A loop methionine, flanked by a second methionine and a cysteine, sits at the center of this site on the Escherichia coli heat shock protein HslJ. The binder is a 116-residue nanobody that lies across that loop and the adjoining helical surface.

Target sequence: MKKVAAFVALSLLMAGCVSNDKIAVTPEQLQHHRFVLESVNGKPVTSDKNPPEISFGEKMMISGSMCNRFSGEGKLSNGELTAKGLAMTRMMCANPQLNELDNTISEMLKEGAQVDLTANQLTLATAKQTLTYKLADLMN

Starting nanobody: QLQLVESGGGLVQAGGSLRLSCTASGSAVLMGWFRQGPGKEREFVAYINLDDGSTYYADSVKGRFTISRDNAKNTLYLQMNSLKSEDTAVYYCAATKSYDEESAVWGKGTRVTVSS

Predicted structure:
């Protein structure tokens, strides 16, 4: 019984260590960069004019586009990004994926998305959806 | 000039069905349905490409809603089955006149209330 308890504790520590190795993304790491959407749930996004994007400004103001341009006040806390009530334009796109992505980004940020940032990749993820962005050179 | 008139909204019990109509007064290449629930942002529901007949649905309605058209009547339909309280919203018809012009023409909306 003691050996089983020790193995269980070691297993939990291994999982905990993997989870705890990540440092939460900070506003300074996101701000003044533009990120261009690359994939949704691992499937590439096709866009021939205005690729979907997201950027972050002062006070974590969020701006970007899928089909519609959107903006809103973001909050980043412990690696979770939220924004209630994104303001959006009123367009309908011929690319149906873009129309659905307006719903997706609005729902994800309302519920709260986990943020992961590598050198040139931003990931926003919930239980239902994963958006992967690549860093584009942002000019202030 | 393109104008859109929705009809068919009303009060319906959860699990019930309702059919919305949208009659267009001109030509369009894309037509669709959007909705705005109480205290929510407007969201995409479904659309149809009138040139090739292809249809697309938001994940929240897939399998329950069906978009279709009657070209002779220049009318778009949204058949809504297995209605849930979350489907309570004002439903808007939208259309575009060309693929290059993404600004949509919008109807005034028709209210759907789903009671439990």
């Amino acid at each position: 019984m003691k050996k089983v308890a020790a193995f269980v504790a070691l297993s939990l520590l291994m999982a905990g260590c993997v989870s705890n190795d990540k440092i939460a993304v900070t506003p300074e790491q996101l701000q003044h960069h533009r990120f261009v959407l690359e994939s949704v749930n691992g499937k590439p996004v096709t866009s021939d004019k205005n690729p979907p994007e997201i950027s972050f400004g002062e006070k974590m103001m969020i701006s970007g586009s899928m089909c519609n341009r959107f903006s809103g006040e973001g909050k980043l806390s412990n690696g979770e990004l939220t924004a209630k009530g994104l303001a959006m334009t009123r367009m309908m796109c011929a690319n149906p994926q873009l129309n659905e992505l307006d719903n997706t980004i609005s729902e994800m940020l309302k519920e709260g998305a986990q943020v992961d940032l590598t050198a040139n990749q931003l990931t926003l993820a919930t239980a239902k959806q994963t958006l992967t962005y690549k860093l584009a050179d942002l000019m202030n | 000039q393109l104008q859109l008139v929705e009809s068919g909204g009303g009060l319906v019990q959860a699990g019930g069905s309702l059919r919305l109509s949208c009659t267009a007064s001109g030509s369009a290449v894309l037509m669709g349905w959007f909705r705005q629930g109480p205290g929510k942002e407007r969201e995409f529901v479904a659309y149809i490409n009138l040139d090739d007949g292809s249809t697309y649905y938001a994940d929240s309605v897939k399998g329950r809603f069906t978009i279709s058209r009657d070209n002779a009547k220049n009318t778009l339909y949204l058949q809504m089955n297995s209605l849930k309280s979350e489907d309570t919203a004002v439903y808007y018809c939208a259309a575009t006149k060309s693929y290059d012009e993404e600004s949509a023409v919008w109807g005034k909306g028709t209210r759907v209330t789903v009671s439990s």

All structures are computed, and every outcome is a prediction from a score of the modeled interface, not a measurement. Residues are numbered sequentially along each chain, not by an antibody scheme. Each variant is made from and compared with the reference, the best design so far.

## Variant 1: L30I/E102P

Binder L30 rests against target A94, while binder E102 lies along target M91 and C93 and shares a backbone hydrogen bond with M92. L30I/E102P is superior by the score and becomes the reference.

I30 reaches target M92 as well as A94, P102 meets target C67, M91 and C93, and the backbone bond passes to binder S103. A better fit to this largely nonpolar loop is a plausible reason, though neither change can be credited alone.

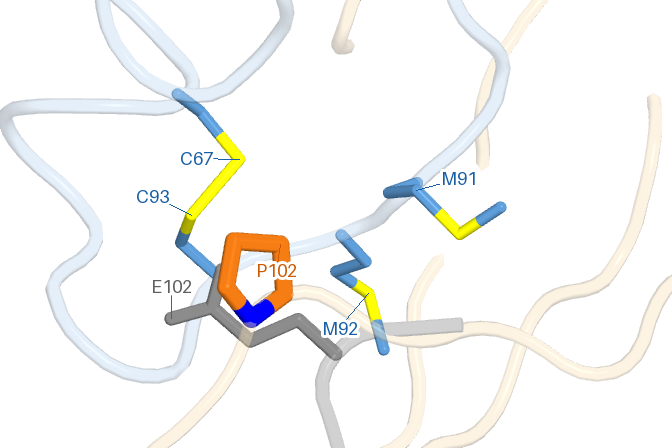
E102P beside target C67, M91, M92 and C93, with the old side chain gray, the new one orange and target residues blue. Throughout, dashed lines are the polar contacts of just the one model drawn; only those that persist from model to model count as bonds in the text.

## Variant 2: T96K/P102Q

Binder T96 touches target M92, and binder P102 covers target C67, M91 and C93. T96K/P102Q is predicted to be neutral, so the reference stays.

K96 runs along target M92, C93 and A94 and hydrogen-bonds to the M92 backbone. Q102 keeps only target M91, and binder S103 loses its backbone bond, so gains and losses may cancel.

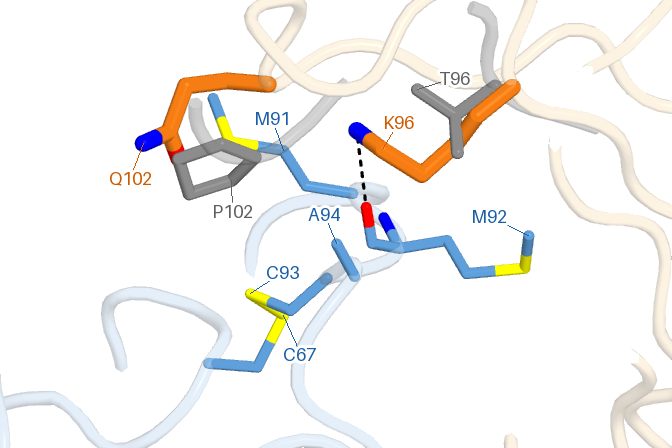
P102Q and T96K with target C67, M91, M92, C93 and A94.

## Variant 3: Y99W/S103I

Binder Y99 leans on target A94, and binder S103 pairs with the backbone of target M92. With Y99W/S103I, predicted binding is far weaker.

The nanobody can no longer be placed reliably, so no new contacts can be read. One or both larger side chains may crowd the target loop.

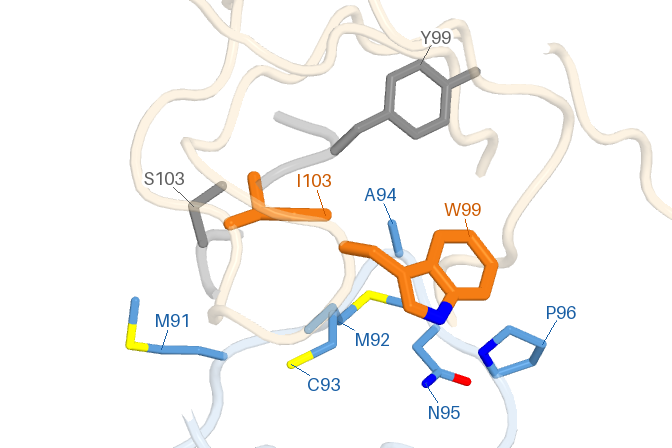
S103I and Y99W with target M91 through P96.

## Variant 4: Y47V/S103Y

Binder Y47 lies against target A94 and P96 and hydrogen-bonds to the A94 backbone, while binder S103 bonds to target M92. Y47V/S103Y is slightly inferior by the score.

V47 only grazes target M92 and P96, and Y103 trades the backbone bond for contact with target M91. Valine lacks tyrosine's reach and hydroxyl, a loss that new hydrogen bonds from binder E41 to target L86 and S106 may soften.

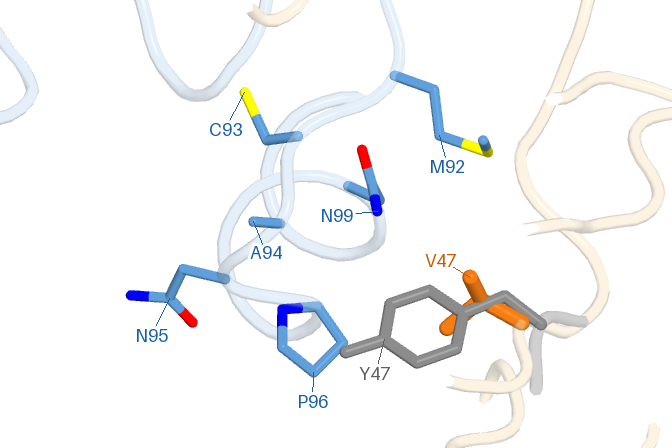
Y47V with target M92, C93, A94, N95, P96 and N99.

## Variant 5: A94W/T96Y

Binder A94 and T96 are small residues that both contact target M92. A94W/T96Y is predicted to be strongly deleterious.

The modeled complex has no dependable arrangement. Two aromatic rings probably overfill the space the methionine occupies, although either might be responsible alone.

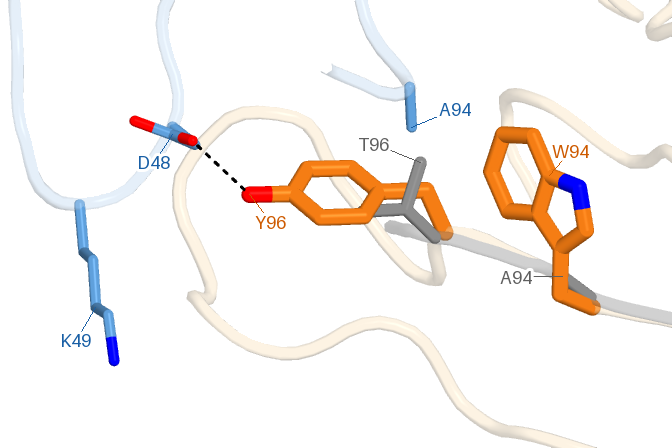
T96Y and A94W with target D48, K49 and A94, the old binder superimposed on the new pose.

## Variant 6: T96G/P102I

This variant replaces binder T96, next to target M92, and binder P102, next to target C67, M91 and C93. Predicted binding is weaker.

G96 hardly reaches target M92. I102 keeps target M91 and C93 and takes over the backbone bond from binder S103, but loses target C67. Removing the side chain at binder position 96 likely leaves the methionine less well enclosed.

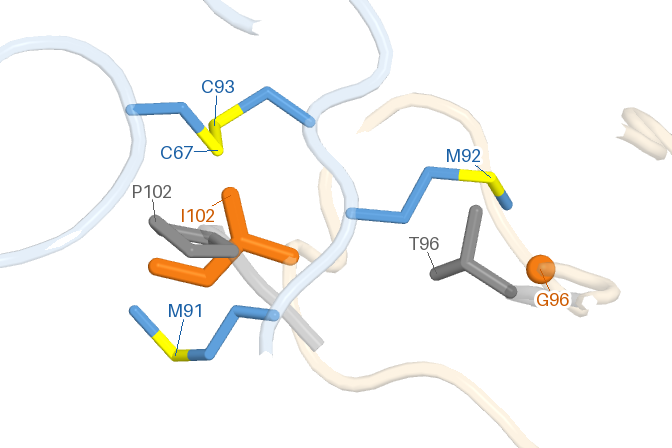
P102I and T96G with target C67, M91, M92 and C93.

## Variant 7: P102N/S103R

Binder P102 sits against target C67, M91 and C93, and its neighbor S103 holds the backbone of target M92. By the score, P102N/S103R is inferior.

N102 retains only target M91, and R103 brushes target R90 and M91 without making the backbone bond. Thinner packing and a positive charge near target R90 may both contribute.

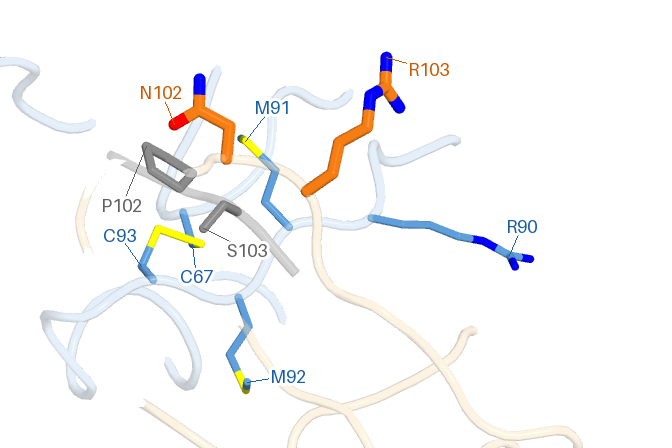
P102N and S103R with target C67, R90, M91, M92 and C93.

## Variant 8: T96L/P102N

Here the same replacement of binder P102, which contacts target C67, M91 and C93, accompanies a change at binder T96, which contacts target M92. Predicted binding is slightly stronger, and both changes enter the reference.

L96 spans target M92 and A94, and binder Y47 also gains M92, while N102 scarcely meets target M91. Better nonpolar cover of the central methionine seems the likeliest reason. Binder S103 loses its backbone bond here too, so that bond appears dispensable.

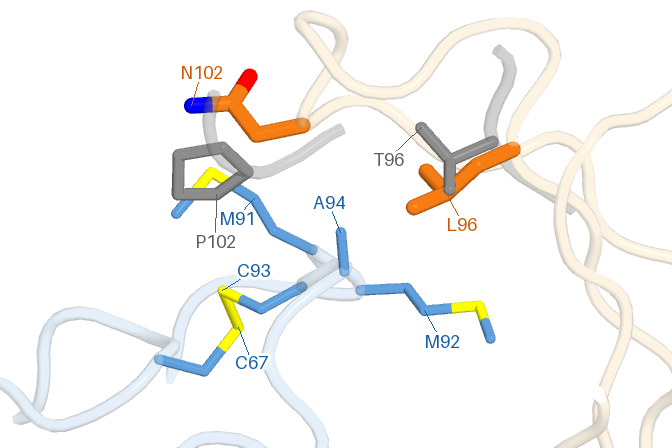
P102N and T96L with target C67, M91, M92, C93 and A94.

## Variant 9: I30L/L96I

Binder I30 and L96 each touch target M92 and A94, and I30L/L96I swaps the two isomers. The result is far inferior by the score.

L30 keeps only target A94 and I96 only target M92. Packing also lapses between binder R42 and target R90, and between binder F44 and target E100. Since size and hydrophobicity are preserved, side-chain shape probably matters here.

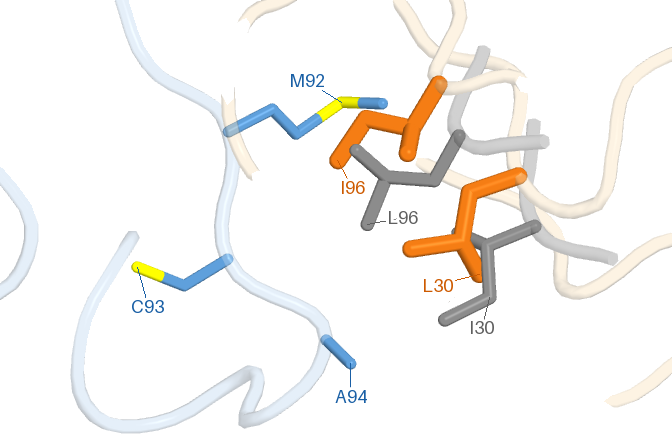
L96I and I30L with target M92, C93 and A94.

## Variant 10: E101D/N102P

Binder E101 and N102 make only glancing contact, with target M92 and M91 respectively. E101D/N102P leaves predicted binding essentially unchanged and is not carried forward.

D101 has no persistent contact, while P102 meets target M91 and bonds to the M92 backbone. Binder Y47 loses target M92 as binder A94 regains it, which suggests an even exchange.

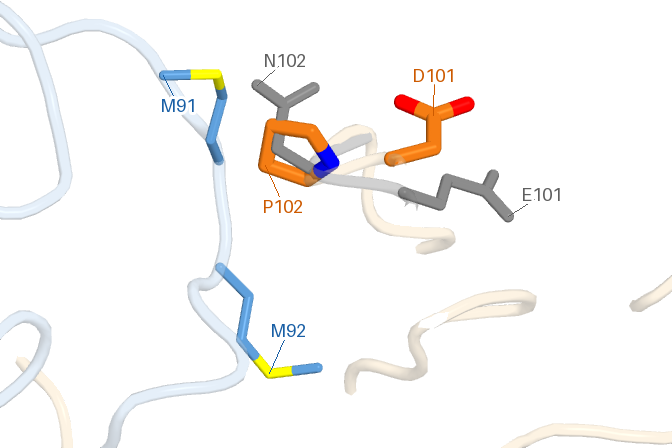
N102P and E101D with target M91 and M92.

## Variant 11: E101L/A104Q

Binder E101 and A104 both skim target M92. The prediction for E101L/A104Q is strongly deleterious.

L101 reaches target C93, and Q104 contacts target M91 and hydrogen-bonds to the M92 backbone. Binder R42 gains bonds to the target backbone, while binder Y47 loses its packing against target A94. These contacts do not explain so large a drop.

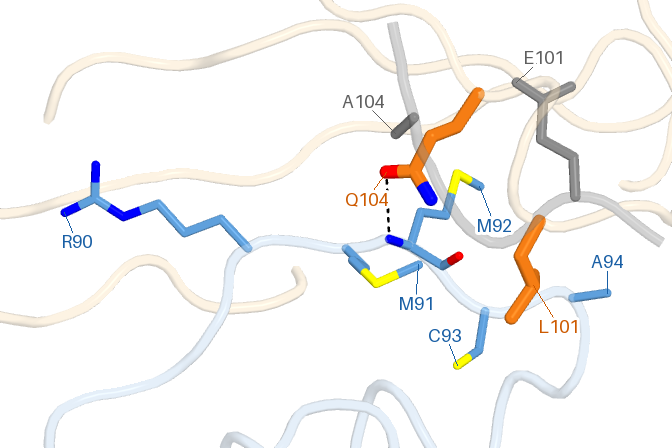
E101L and A104Q with target R90 through A94.

## Variant 12: D51Y/L96G

Binder D51 has no lasting contact with the target, whereas binder L96 covers target M92 and A94. Predicted binding is much weaker with D51Y/L96G.

Y51 finds no stable partner either, and G96 keeps just a trace of contact with target M92. Losing the leucine side chain is the likelier cause, in line with the earlier glycine variant.

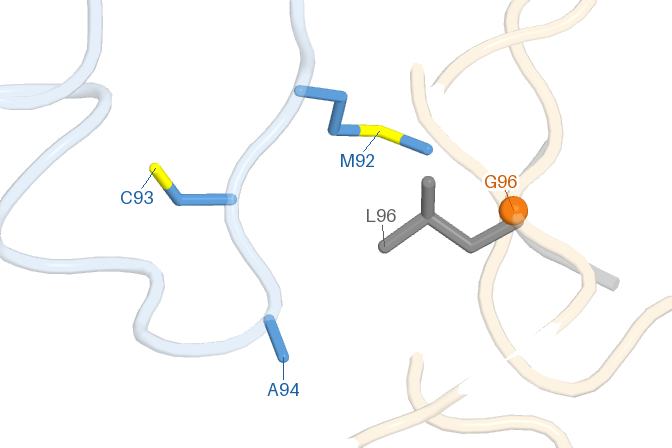
L96G with target M92, C93 and A94.

## Variant 13: K97P/E101D

Binder K97 makes no consistent target contact, and binder E101 only brushes target M92. K97P/E101D is about level by the score, and the reference stands.

Neither new residue engages the target steadily, which may explain the tolerance. Nearby, binder N102 gains packing and a backbone bond with target M92, to no net advantage.

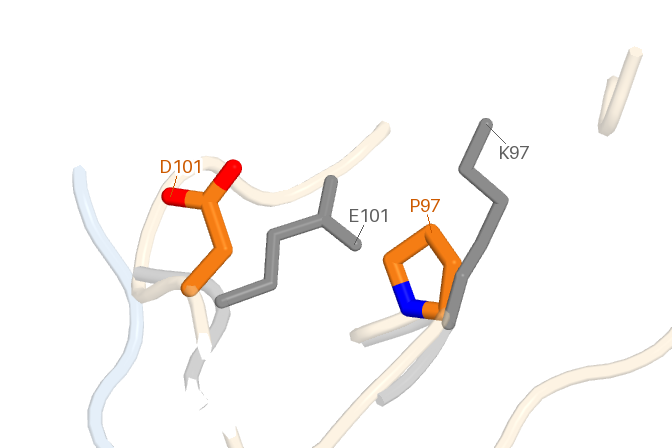
E101D and K97P, with no target residue near enough to draw.

## Variant 14: I30L/Y56M

Binder I30 contacts target M92 and A94, and binder Y56 rests on P96 in the target's helical region. Together, I30L/Y56M is predicted to be deleterious.

M56 extends over target P96, Q97 and E100, while L30 again keeps only target A94. Leucine's shape may be at fault, or methionine may suit the target proline less well than an aromatic ring does.

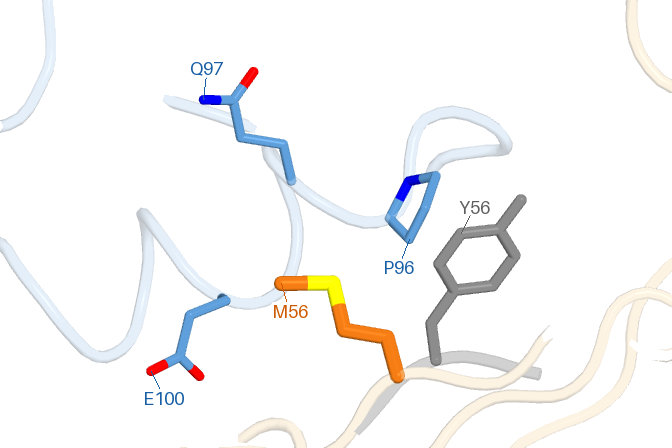
Y56M with target P96, Q97 and E100.

## Variant 15: I30L/N102Y

Binder I30 bridges target M92 and A94, while binder N102 lies at the edge of target M91. I30L/N102Y gives weaker predicted binding.

Y102 spreads over target K49, M91 and C93 and bonds to the M92 backbone, but L30 loses target M92, and binder R42 and F44 lose some packing. Every return to L30 accompanies a decline, which implicates it without isolating it.

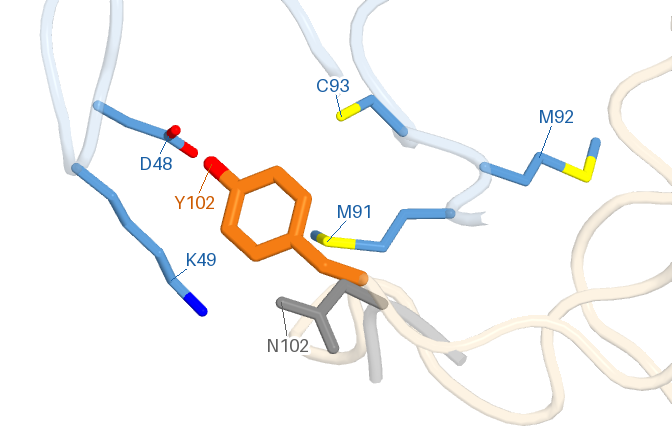
N102Y with target D48, K49, M91, M92 and C93.

## Variant 16: I30V/D51N

Binder I30 sits against target M92 and A94, and binder D51 has no regular target partner. I30V/D51N is predicted to be beneficial and becomes the reference.

V30 only grazes target M92, and N51 remains unengaged. However, binder L96 adds target C93, and binder Y56 adds target Q97 and E100. A smaller β-branched residue may let the surrounding interface settle closer, though removing the aspartate's charge could also matter.

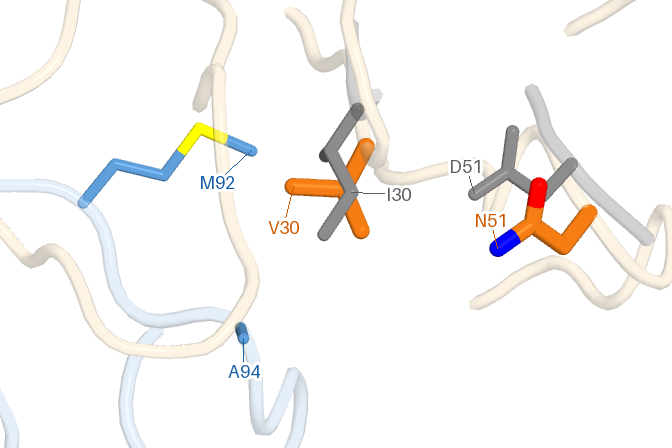
I30V and D51N with target M92 and A94.

## The resulting design

Variant 16 is the best overall and differs from the start by L30V/D51N/T96L/E102N. It is far superior to the start by the score, and its interface is modeled with confidence.

Final nanobody: QLQLVESGGGLVQAGGSLRLSCTASGSAVVMGWFRQGPGKEREFVAYINLNDGSTYYADSVKGRFTISRDNAKNTLYLQMNSLKSEDTAVYYCAALKSYDENSAVWGKGTRVTVSS

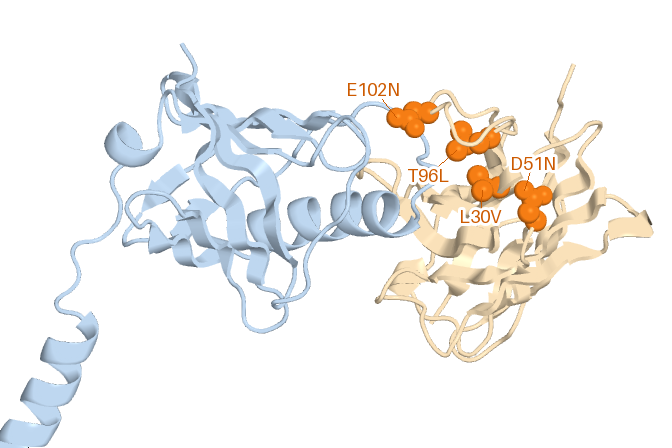
The whole final complex, with the target pale blue, the binder pale orange and side chains that differ from the start as orange spheres.

## What this target wants

The predictions favor a nonpolar cradle for target M92, formed by binder F34, Y47 and L96. Y47 also hydrogen-bonds to the backbone of target A94, against which binder Y99 rests. On the helical side, binder F44 covers target N99 and E100, and binder Y56 covers target P96, Q97 and E100. Binder W106 bonds to the backbone of target R90, and binder D59 to target E100 and Q129. Binder F34, F44, D59 and W106 are never varied, so their roles rest on modeled contacts alone.

Because all changes come in pairs, preferences at single positions are inferences. The predictions lean toward a β-branched valine or isoleucine at binder position 30, leucine at 96, tyrosines at 47, 56 and 99, and small residues at 94, 103 and 104. Binder position 102 accepts asparagine or proline, either of which can pair with the backbone of target M92, and position 101 accepts either acidic residue.

They disfavor variants with leucine at binder position 30, glycine or isoleucine at 96, paired aromatics at 94 and 96, bulky residues at 103, or E101L/A104Q. Added contacts alone do not ensure stronger predicted binding, and a close, uncrowded fit around target M92 appears to matter more.